Mutations in a minibinder against an Anaerolineae STAS/SEC14 domain-containing protein

The surface covered by the binder consisted of two helical stretches and their adjoining loop residues on the target, a STAS/SEC14 domain-containing protein from Anaerolineae. All complexes were modelled, and all binding outcomes were predicted from those models rather than measured.

Target sequence, possibly a single domain: MSCIIDVMTWVSAEDLMPYLIDWFIPDQVIYACYSGEFTEDELRMSLRTLIDMVDSSSSPYVHIIADTGDVTKPVPPQKVLKISREVGSHERTGWNLILRERSTLVKMGVAFGSTLIKSKIRSFDTLEDAEQFLRKIDETLSWDNVNRAVVARS

Starting binder, 82 residues: NEEEEEEEELEKLEMHAKLFEKAVKAIEKKAEAGEKEEAEELVEFVQAILKIFEKRLEKAKGADEIKKRIERLKKRLDKIMQ

Computed backbone of the complex, before any changes:
Amino acid sequence: MSCIIDVMTWVSAEDLMPYLIDWFIPDQVIYACYSGEFTEDELRMSLRTLIDMVDSSSSPYVHIIADTGDVTKPVPPQKVLKISREVGSHERTGWNLILRERSTLVKMGVAFGSTLIKSKIRSFDTLEDAEQFLRKIDETLSWDNVNRAVVARS
Amino acid sequence: NEEEEEEEELEKLEMHAKLFEKAVKAIEKKAEAGEKEEAEELVEFVQAILKIFEKRLEKAKGADEIKKRIERLKKRLDKIMQ
Repeated sequence: MSCIIDVMTWVSAEDLMPYLIDWFIPDQVIYACYSGEFTEDELRMSLRTLIDMVDSSSSPYVHIIADTGDVTKPVPPQKVLKISREVGSHERTGWNLILRERSTLVKMGVAFGSTLIKSKIRSFDTLEDAEQFLRKIDETLSWDNVNRAVVARS
Repeated sequence: NEEEEEEEELEKLEMHAKLFEKAVKAIEKKAEAGEKEEAEELVEFVQAILKIFEKRLEKAKGADEIKKRIERLKKRLDKIMQ
């Protein structure tokens, strides 16, 4: 997380990174907010940052909340798949909870991942629904430590 | 209850079939707008997911109408690729 913040402080308004990533619940749940026009290189950087954050945590699993509702120009879904396979994932990555996704193809991928392949991925319209899901599936989460300031900047 | 589970499975299959229909329509729109290379990449992506879905359809009871709809979607995807 700190390395992303350092990069963001150096970028001019025209070069702003299309994402902010920080802990929603320290060591347990990451919040990633994506916006604007999103390039393949920025996707790679985002995924590597998520892997590094999961690696830095000692939790058995680290869940990810990804808000994509403000993305105006996404990476095409077939390239997302290619890049995700290229970068890989951490073995302790838990659930991926997608918020406010607009893409029909991405919603299709989420629905099929969750029901046909039993991938740990779900789509929600609101953060509150994602939180209720997390409470049900992981009783170890320390909700007293939640950092809602990370959501306020989205 | 075995009967309730079969009805729930068919409803899920119907939901997915509708999602495939929306996806194919979106790809056709891209191809019509002249984005042929991107449309073809998306067709390959959808075709890979459809193979998984078809295996589930073969196991499902009462899914003949859904199977017919999927065959029509496959033909539409093939047309984009020609």

Each mutant was made from, and compared with, the best design so far, called the reference. The first reference was the starting binder, which could not be placed reliably on the target.

Glutamate in place of both Leu42 and Arg56 made the predicted interaction much stronger. The binder's second helix now set Glu42 against target Leu105, while Glu56 grazed target Leu116. These modest contacts did not explain so large a gain, and neither mutation was tested alone. The mutant became the reference.

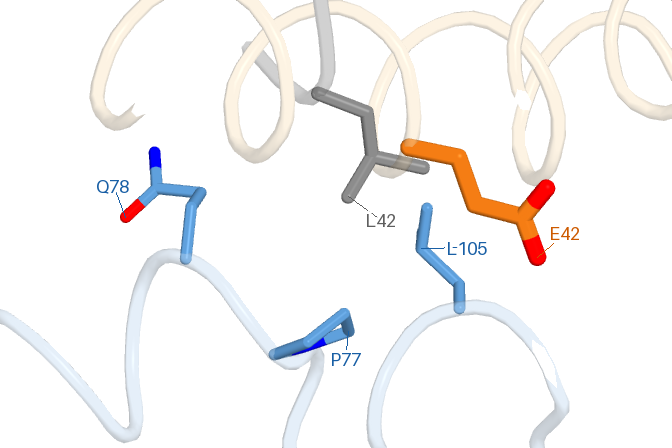
Glutamate (orange) in place of binder Leu42 (gray), with target Pro77, Gln78 and Leu105 (blue). These views use one predicted model apiece and draw its polar contacts as dashes; the text counts only contacts that most of the models share.

The mutant with histidine in place of Lys12 and tyrosine in place of Phe45 was a worse predicted binder than the reference. On the first helix, His12 removed a positive charge near target Lys118 and only brushed Thr115. Tyr45, on the second, kept phenylalanine's contacts with target Pro77, Gln78, Leu81 and Leu105. Its hydroxyl may have suited this largely nonpolar patch poorly, although His12 could also have been responsible.

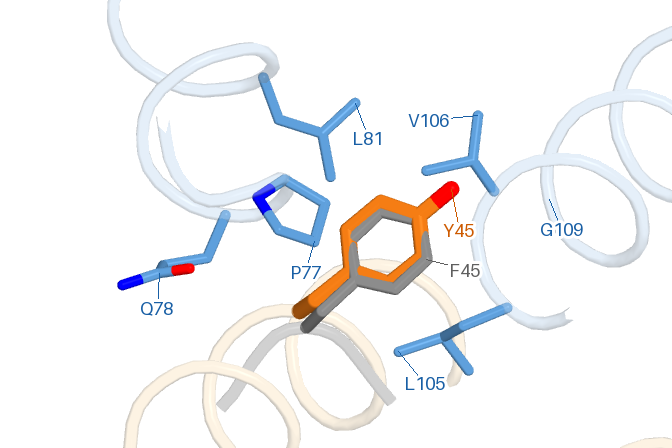
Tyrosine in place of binder Phe45, with target Pro77, Gln78, Leu81 and Leu105.

Alanine in place of Glu7, asparagine in place of Ala26 and leucine in place of Ile49 were together predicted to be strongly affinity-reducing. Position 7 stayed off the interface, Asn26 grazed target Thr104, and Leu49 still met Phe112. Binder Ala23 gained contact with target Met108, but binder His16 traded its hydrogen bond to Thr115 for packing, and binder Leu13 and Ile52 lost target Leu116 and Ile117, respectively. Those losses may have outweighed the gains.

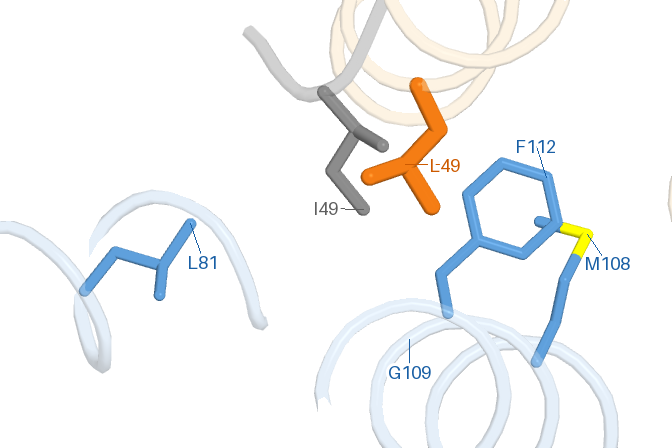
Leucine in place of binder Ile49, with target Leu81, Met108, Gly109 and Phe112.

For isoleucine in place of Glu42, arginine in place of Phe45 and methionine in place of Ile49, the prediction was a large loss of affinity. The original residues had covered target Pro77, Gln78, Leu81, Leu105 and Phe112, whereas the mutant had no dependable binding orientation. Putting a charge where the phenyl ring had packed was a plausible cause.

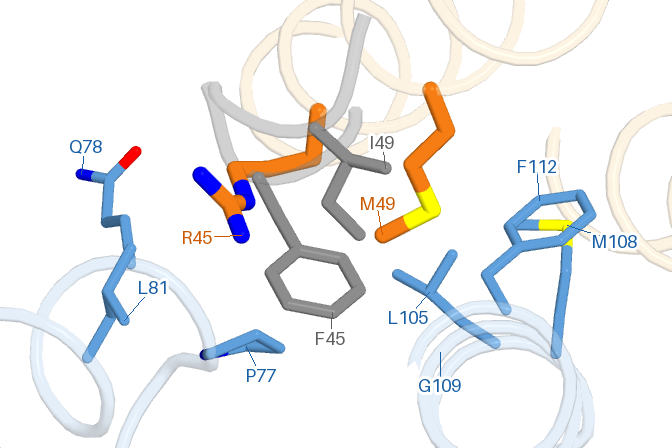
Arginine and methionine in place of binder Phe45 and Ile49, with target Pro77, Leu81, Leu105 and Phe112.

Relative to the reference, glycine in place of Glu44 and phenylalanine in place of Glu54 made the modelled interaction weaker. Glu44 had rested against target Gln78, which glycine hardly reached, and position 54 made no lasting contact in either form. Binder Val46 gained target Leu105, but the lost packing, or glycine's tendency to loosen helices, may have mattered more.

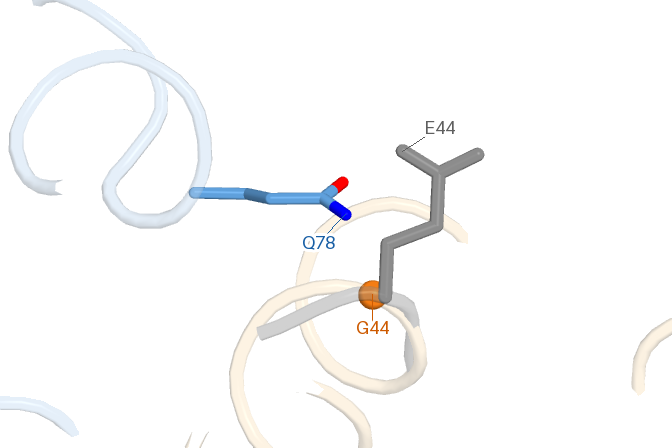
Glycine in place of binder Glu44, with target Gln78.

The mutant with lysine in place of both Glu5 and His16 and leucine in place of Ile49 was predicted to bind better, and became the reference. The binder shifted, and Leu49 reached target Met108 and Leu116 as well as Phe112. Lys16 kept Phe112 but gave up Leu116 and the hydrogen bond to Thr115, while position 5 stayed off the interface. Binder Ala23 and Val46 gained target Met108, and binder Ile52 gained Thr115, whereas binder Leu13, Glu41 and Glu44 lost packing. Broader nonpolar contact may have helped, but leucine at 49 had also appeared in a much poorer mutant and could not take sole credit.

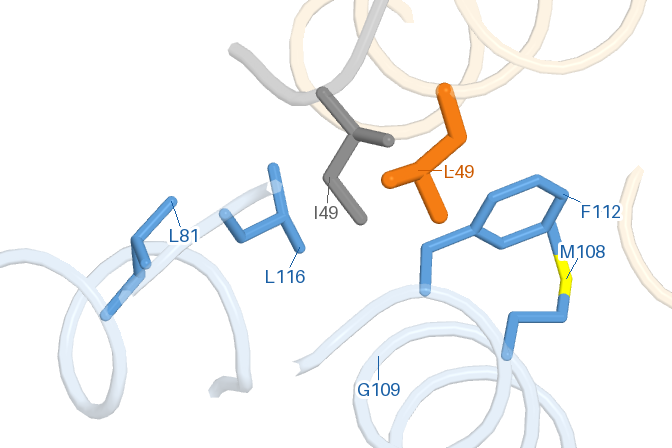
Leucine in place of binder Ile49, with target Met108, Phe112 and Leu116.

Leucine in place of both Glu41 and Ile52, with glutamate in place of Phe45, was computed to be strongly affinity-reducing. No reliable complex emerged. Glu41 had only brushed target Gln78, but Phe45 had lain against Pro77, Gln78 and Leu105, and Ile52 against Phe112, Thr115 and Leu116. A carboxylate was probably a poor substitute for the ring.

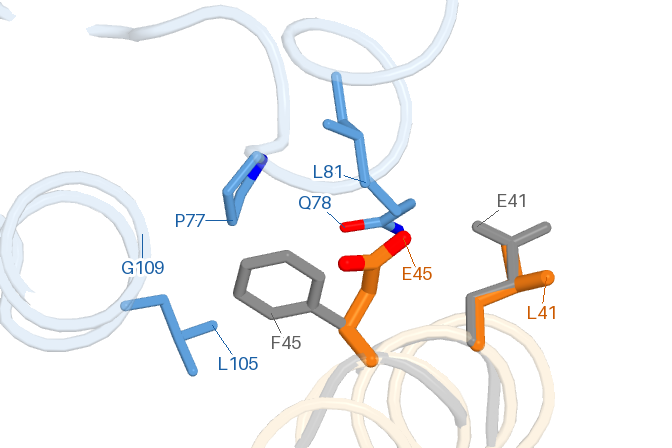
Glutamate and leucine in place of binder Phe45 and Glu41, overlaid on the reference pose, with target Pro77, Gln78 and Leu105.

With lysine in place of both Met15 and Glu42 and tyrosine in place of Phe45, the expected outcome was a large loss of affinity. Position 15 remained out of contact, and Lys42 still met target Leu105. Tyr45 kept the ring's contacts and added hydrogen bonds to the target backbone at Leu105 and Gly109. The contacts therefore did not explain the loss, which might have reflected the charge reversal at 42 or the cost of burying a hydroxyl.

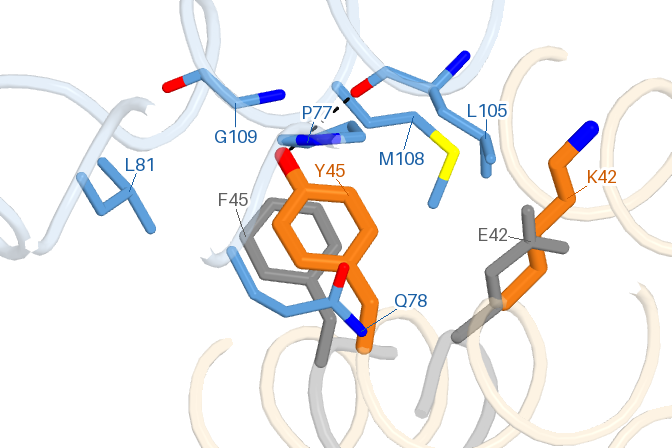
Tyrosine and lysine in place of binder Phe45 and Glu42, with target Pro77, Gln78, Leu105 and Gly109.

Alanine in place of Glu42, isoleucine in place of Leu49 and arginine in place of Glu56 made the predicted interaction far weaker. In the reference, Glu42 had met target Leu105, Leu49 had spanned Met108, Phe112 and Leu116, and Glu56 had grazed Phe112. The mutant removed three retained mutations at once and, like the starting binder, could not be positioned with confidence.

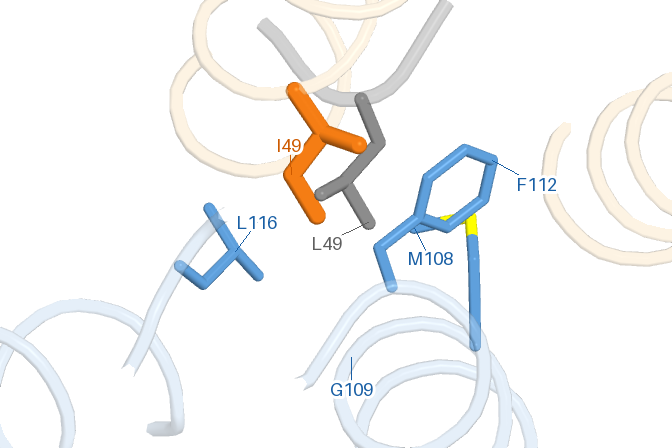
Isoleucine in place of binder Leu49, with target Met108, Gly109, Phe112 and Leu116.

The mutant with asparagine in place of Ala26 and lysine in place of Glu44 was a better predicted binder, and both mutations were carried forward. Asn26 added a light touch on target Thr104, and position 44 had no persistent contact before or after. The contacts offered little explanation for the gain.

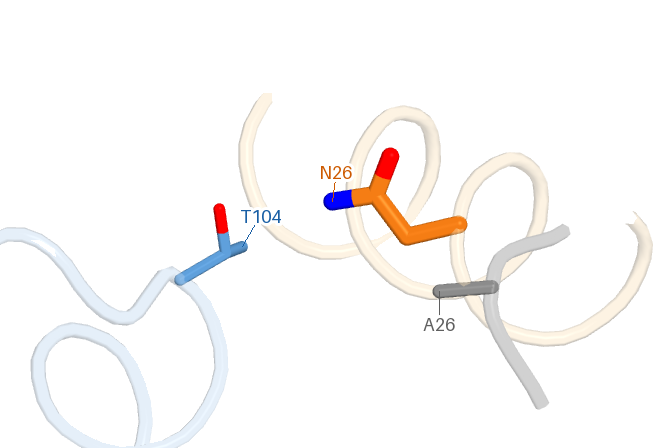
Asparagine in place of binder Ala26, with target Thr104.

Leucine in place of Lys16, glutamate in place of Ala23 and valine in place of Ile52 were predicted to be affinity-enhancing, and this mutant became the reference. Where lysine had met only target Phe112, Leu16 also covered Ala111, Thr115 and Leu116. Glu23 kept alanine's contact with target Met108, lay against Thr104 and Leu105, and hydrogen-bonded to Thr104 and the Leu105 backbone. The smaller Val52 retained only Phe112.

Elsewhere, binder Lys12, Glu41 and Lys44 gained target Thr115, Pro76 and Gln78, respectively, while binder Leu19, Lys22 and Val46 lost target Lys107, Thr104 and Met108. The gain plausibly came from matching leucine to a nonpolar helix face and a carboxylate to the start of that helix, where backbone amides typically need partners.

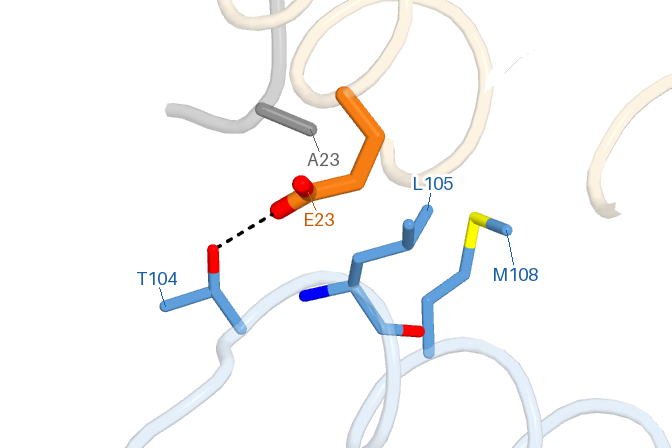
Glutamate in place of binder Ala23, with target Thr104, Leu105 and Met108.

For isoleucine in place of Leu19, lysine in place of Phe45 and alanine in place of Leu49, the computed outcome was a large loss of affinity. The mutant had no well-defined position on the target. Leu19 and Leu49 had covered target Met108 and Phe112, and Phe45 had bridged both target helices, so the loss of nonpolar bulk and the added charge were likely contributors.

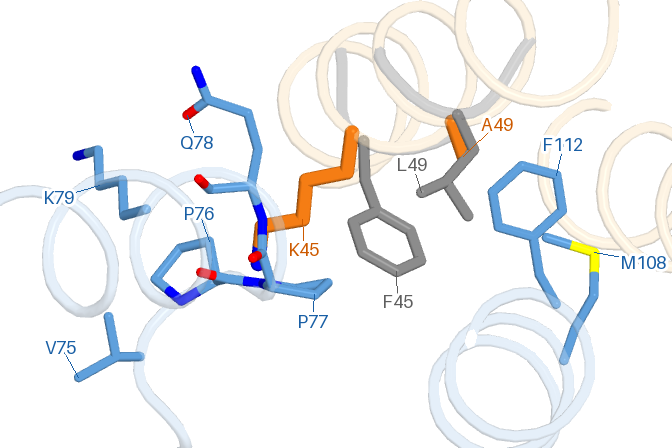
Lysine and alanine in place of binder Phe45 and Leu49, overlaid on the reference pose, with target Pro77, Gln78, Met108 and Phe112.

Arginine in place of Leu19, methionine in place of Leu49 and aspartate in place of Glu56 made the modelled interaction weaker. Arg19 and Asp56 preserved the contacts with target Met108 and Leu116, and Met49 extended from Phe112 to Met108 and Gly109. Wider contact was not enough, perhaps because a charged side chain now lay against the nonpolar Met108.

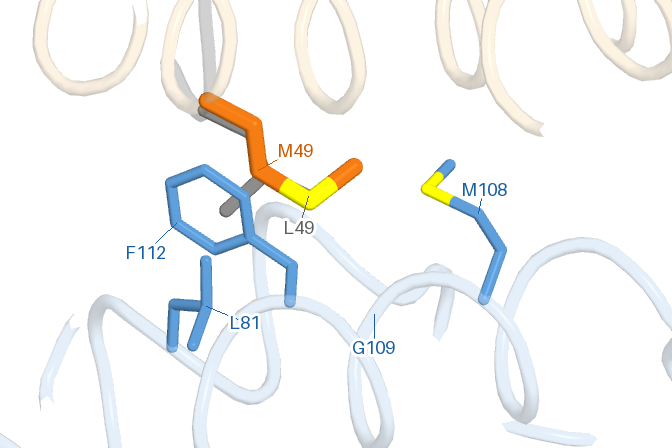
Methionine in place of binder Leu49, with target Leu81, Met108, Gly109 and Phe112.

The mutant with asparagine in place of Glu41 and phenylalanine in place of Leu49 was expected to bind worse than the reference. Asn41 only skimmed target Pro76 and Gln78, where glutamate had packed against Pro76. Phe49 kept target Phe112 and added Leu81 and Gly109, but binder Leu19 lost Met108 and binder Phe45 lost Gly109. The larger ring may have crowded its neighbours.

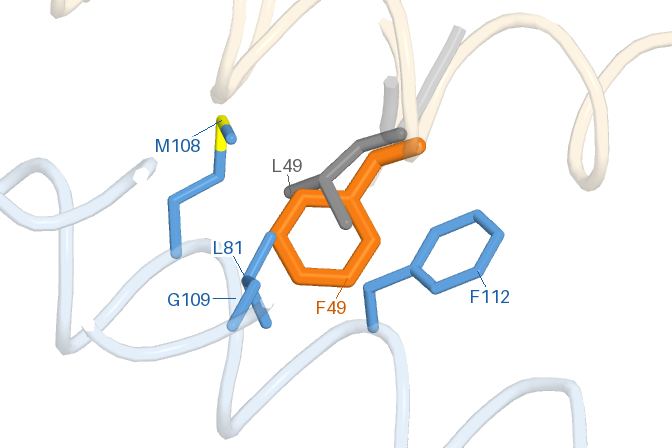
Phenylalanine in place of binder Leu49, with target Leu81, Met108, Gly109 and Phe112.

Isoleucine in place of Leu16, glutamate in place of Phe45 and aspartate in place of Glu56 were predicted to be strongly affinity-reducing. The model gave no trustworthy complex, whereas Leu16 and Phe45 had packed broadly and Glu56 had met target Leu116. As with the earlier charged substitutions at 45, loss of the ring was the likeliest cause.

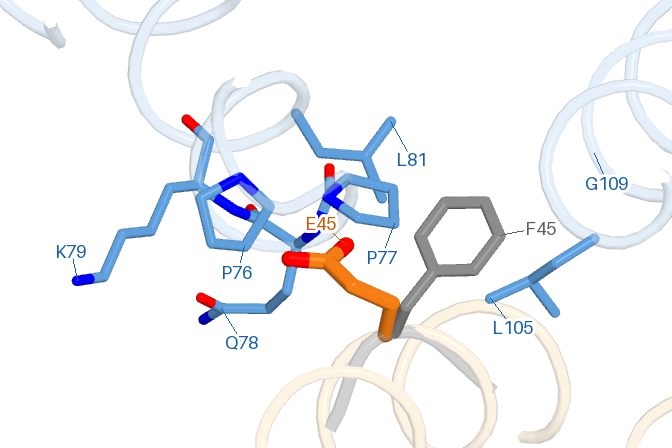
Glutamate in place of binder Phe45, overlaid on the reference pose, with target Pro77, Gln78, Leu81 and Leu105.

With alanine in place of Glu23 and histidine in place of Phe53, the prediction was a large loss of affinity. Ala23 lost the hydrogen bonds to target Thr104 and Leu105 and scarcely reached Leu105 and Met108. The more polar His53 still met target Phe112 and Leu116, while binder Leu16 lost Thr115. Both the missing hydrogen bonds and the less hydrophobic ring may have contributed.

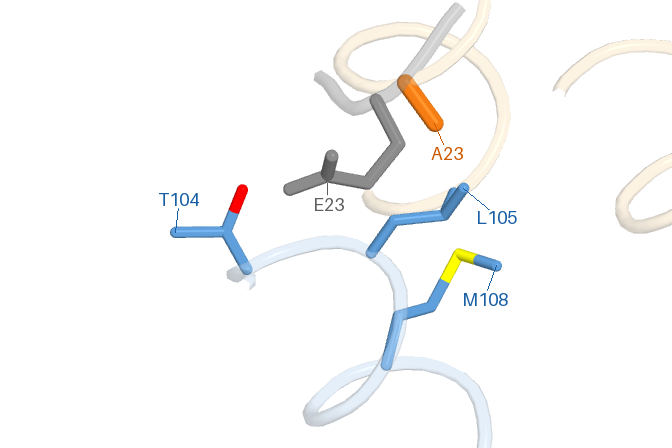
Alanine in place of binder Glu23, with target Thr104, Leu105 and Met108.

The best design overall was the mutant that introduced Leu16, Glu23 and Val52, which also inherited Lys5, Asn26, Glu42, Lys44, Leu49 and Glu56. It had a confidently modelled interface and was predicted to bind far better than the starting binder.

Final sequence: NEEEKEEEELEKLEMLAKLFEKEVKNIEKKAEAGEKEEAEEEVKFVQALLKVFEKELEKAKGADEIKKRIERLKKRLDKIMQ

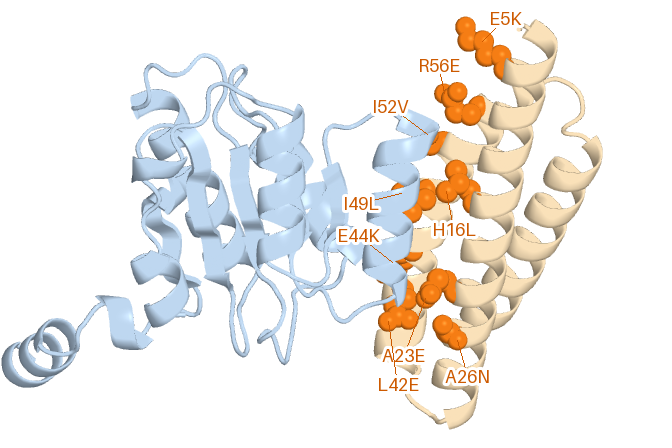
The final complex, with the target in pale blue, the binder in pale orange and side chains that differ from the start as orange spheres.

Overall, the predictions favored a nonpolar face spread across two binder helices. On the second, Phe45 sat among target Pro77, Gln78, Leu81, Leu105 and Gly109, while binder Leu49, Val52 and Phe53 gathered around target Phe112. On the first, Leu13, Leu16, Leu19 and Phe20 covered the target helix from Met108 to Leu116. At the margins, the favored design used glutamate at 23 to accept hydrogen bonds from target Thr104 and Leu105, and glutamates at 42 and 56 beside target Leu105 and Leu116.

Because mutations always came in groups, preferences at single positions remained inferences. The predictions argued most consistently against a charge at binder position 45. They also disfavored mutants with tyrosine at 45, with alanine, methionine or phenylalanine at 49, with arginine at 19 or histidine at 53, or with the glutamates at 23, 42 or 56 replaced.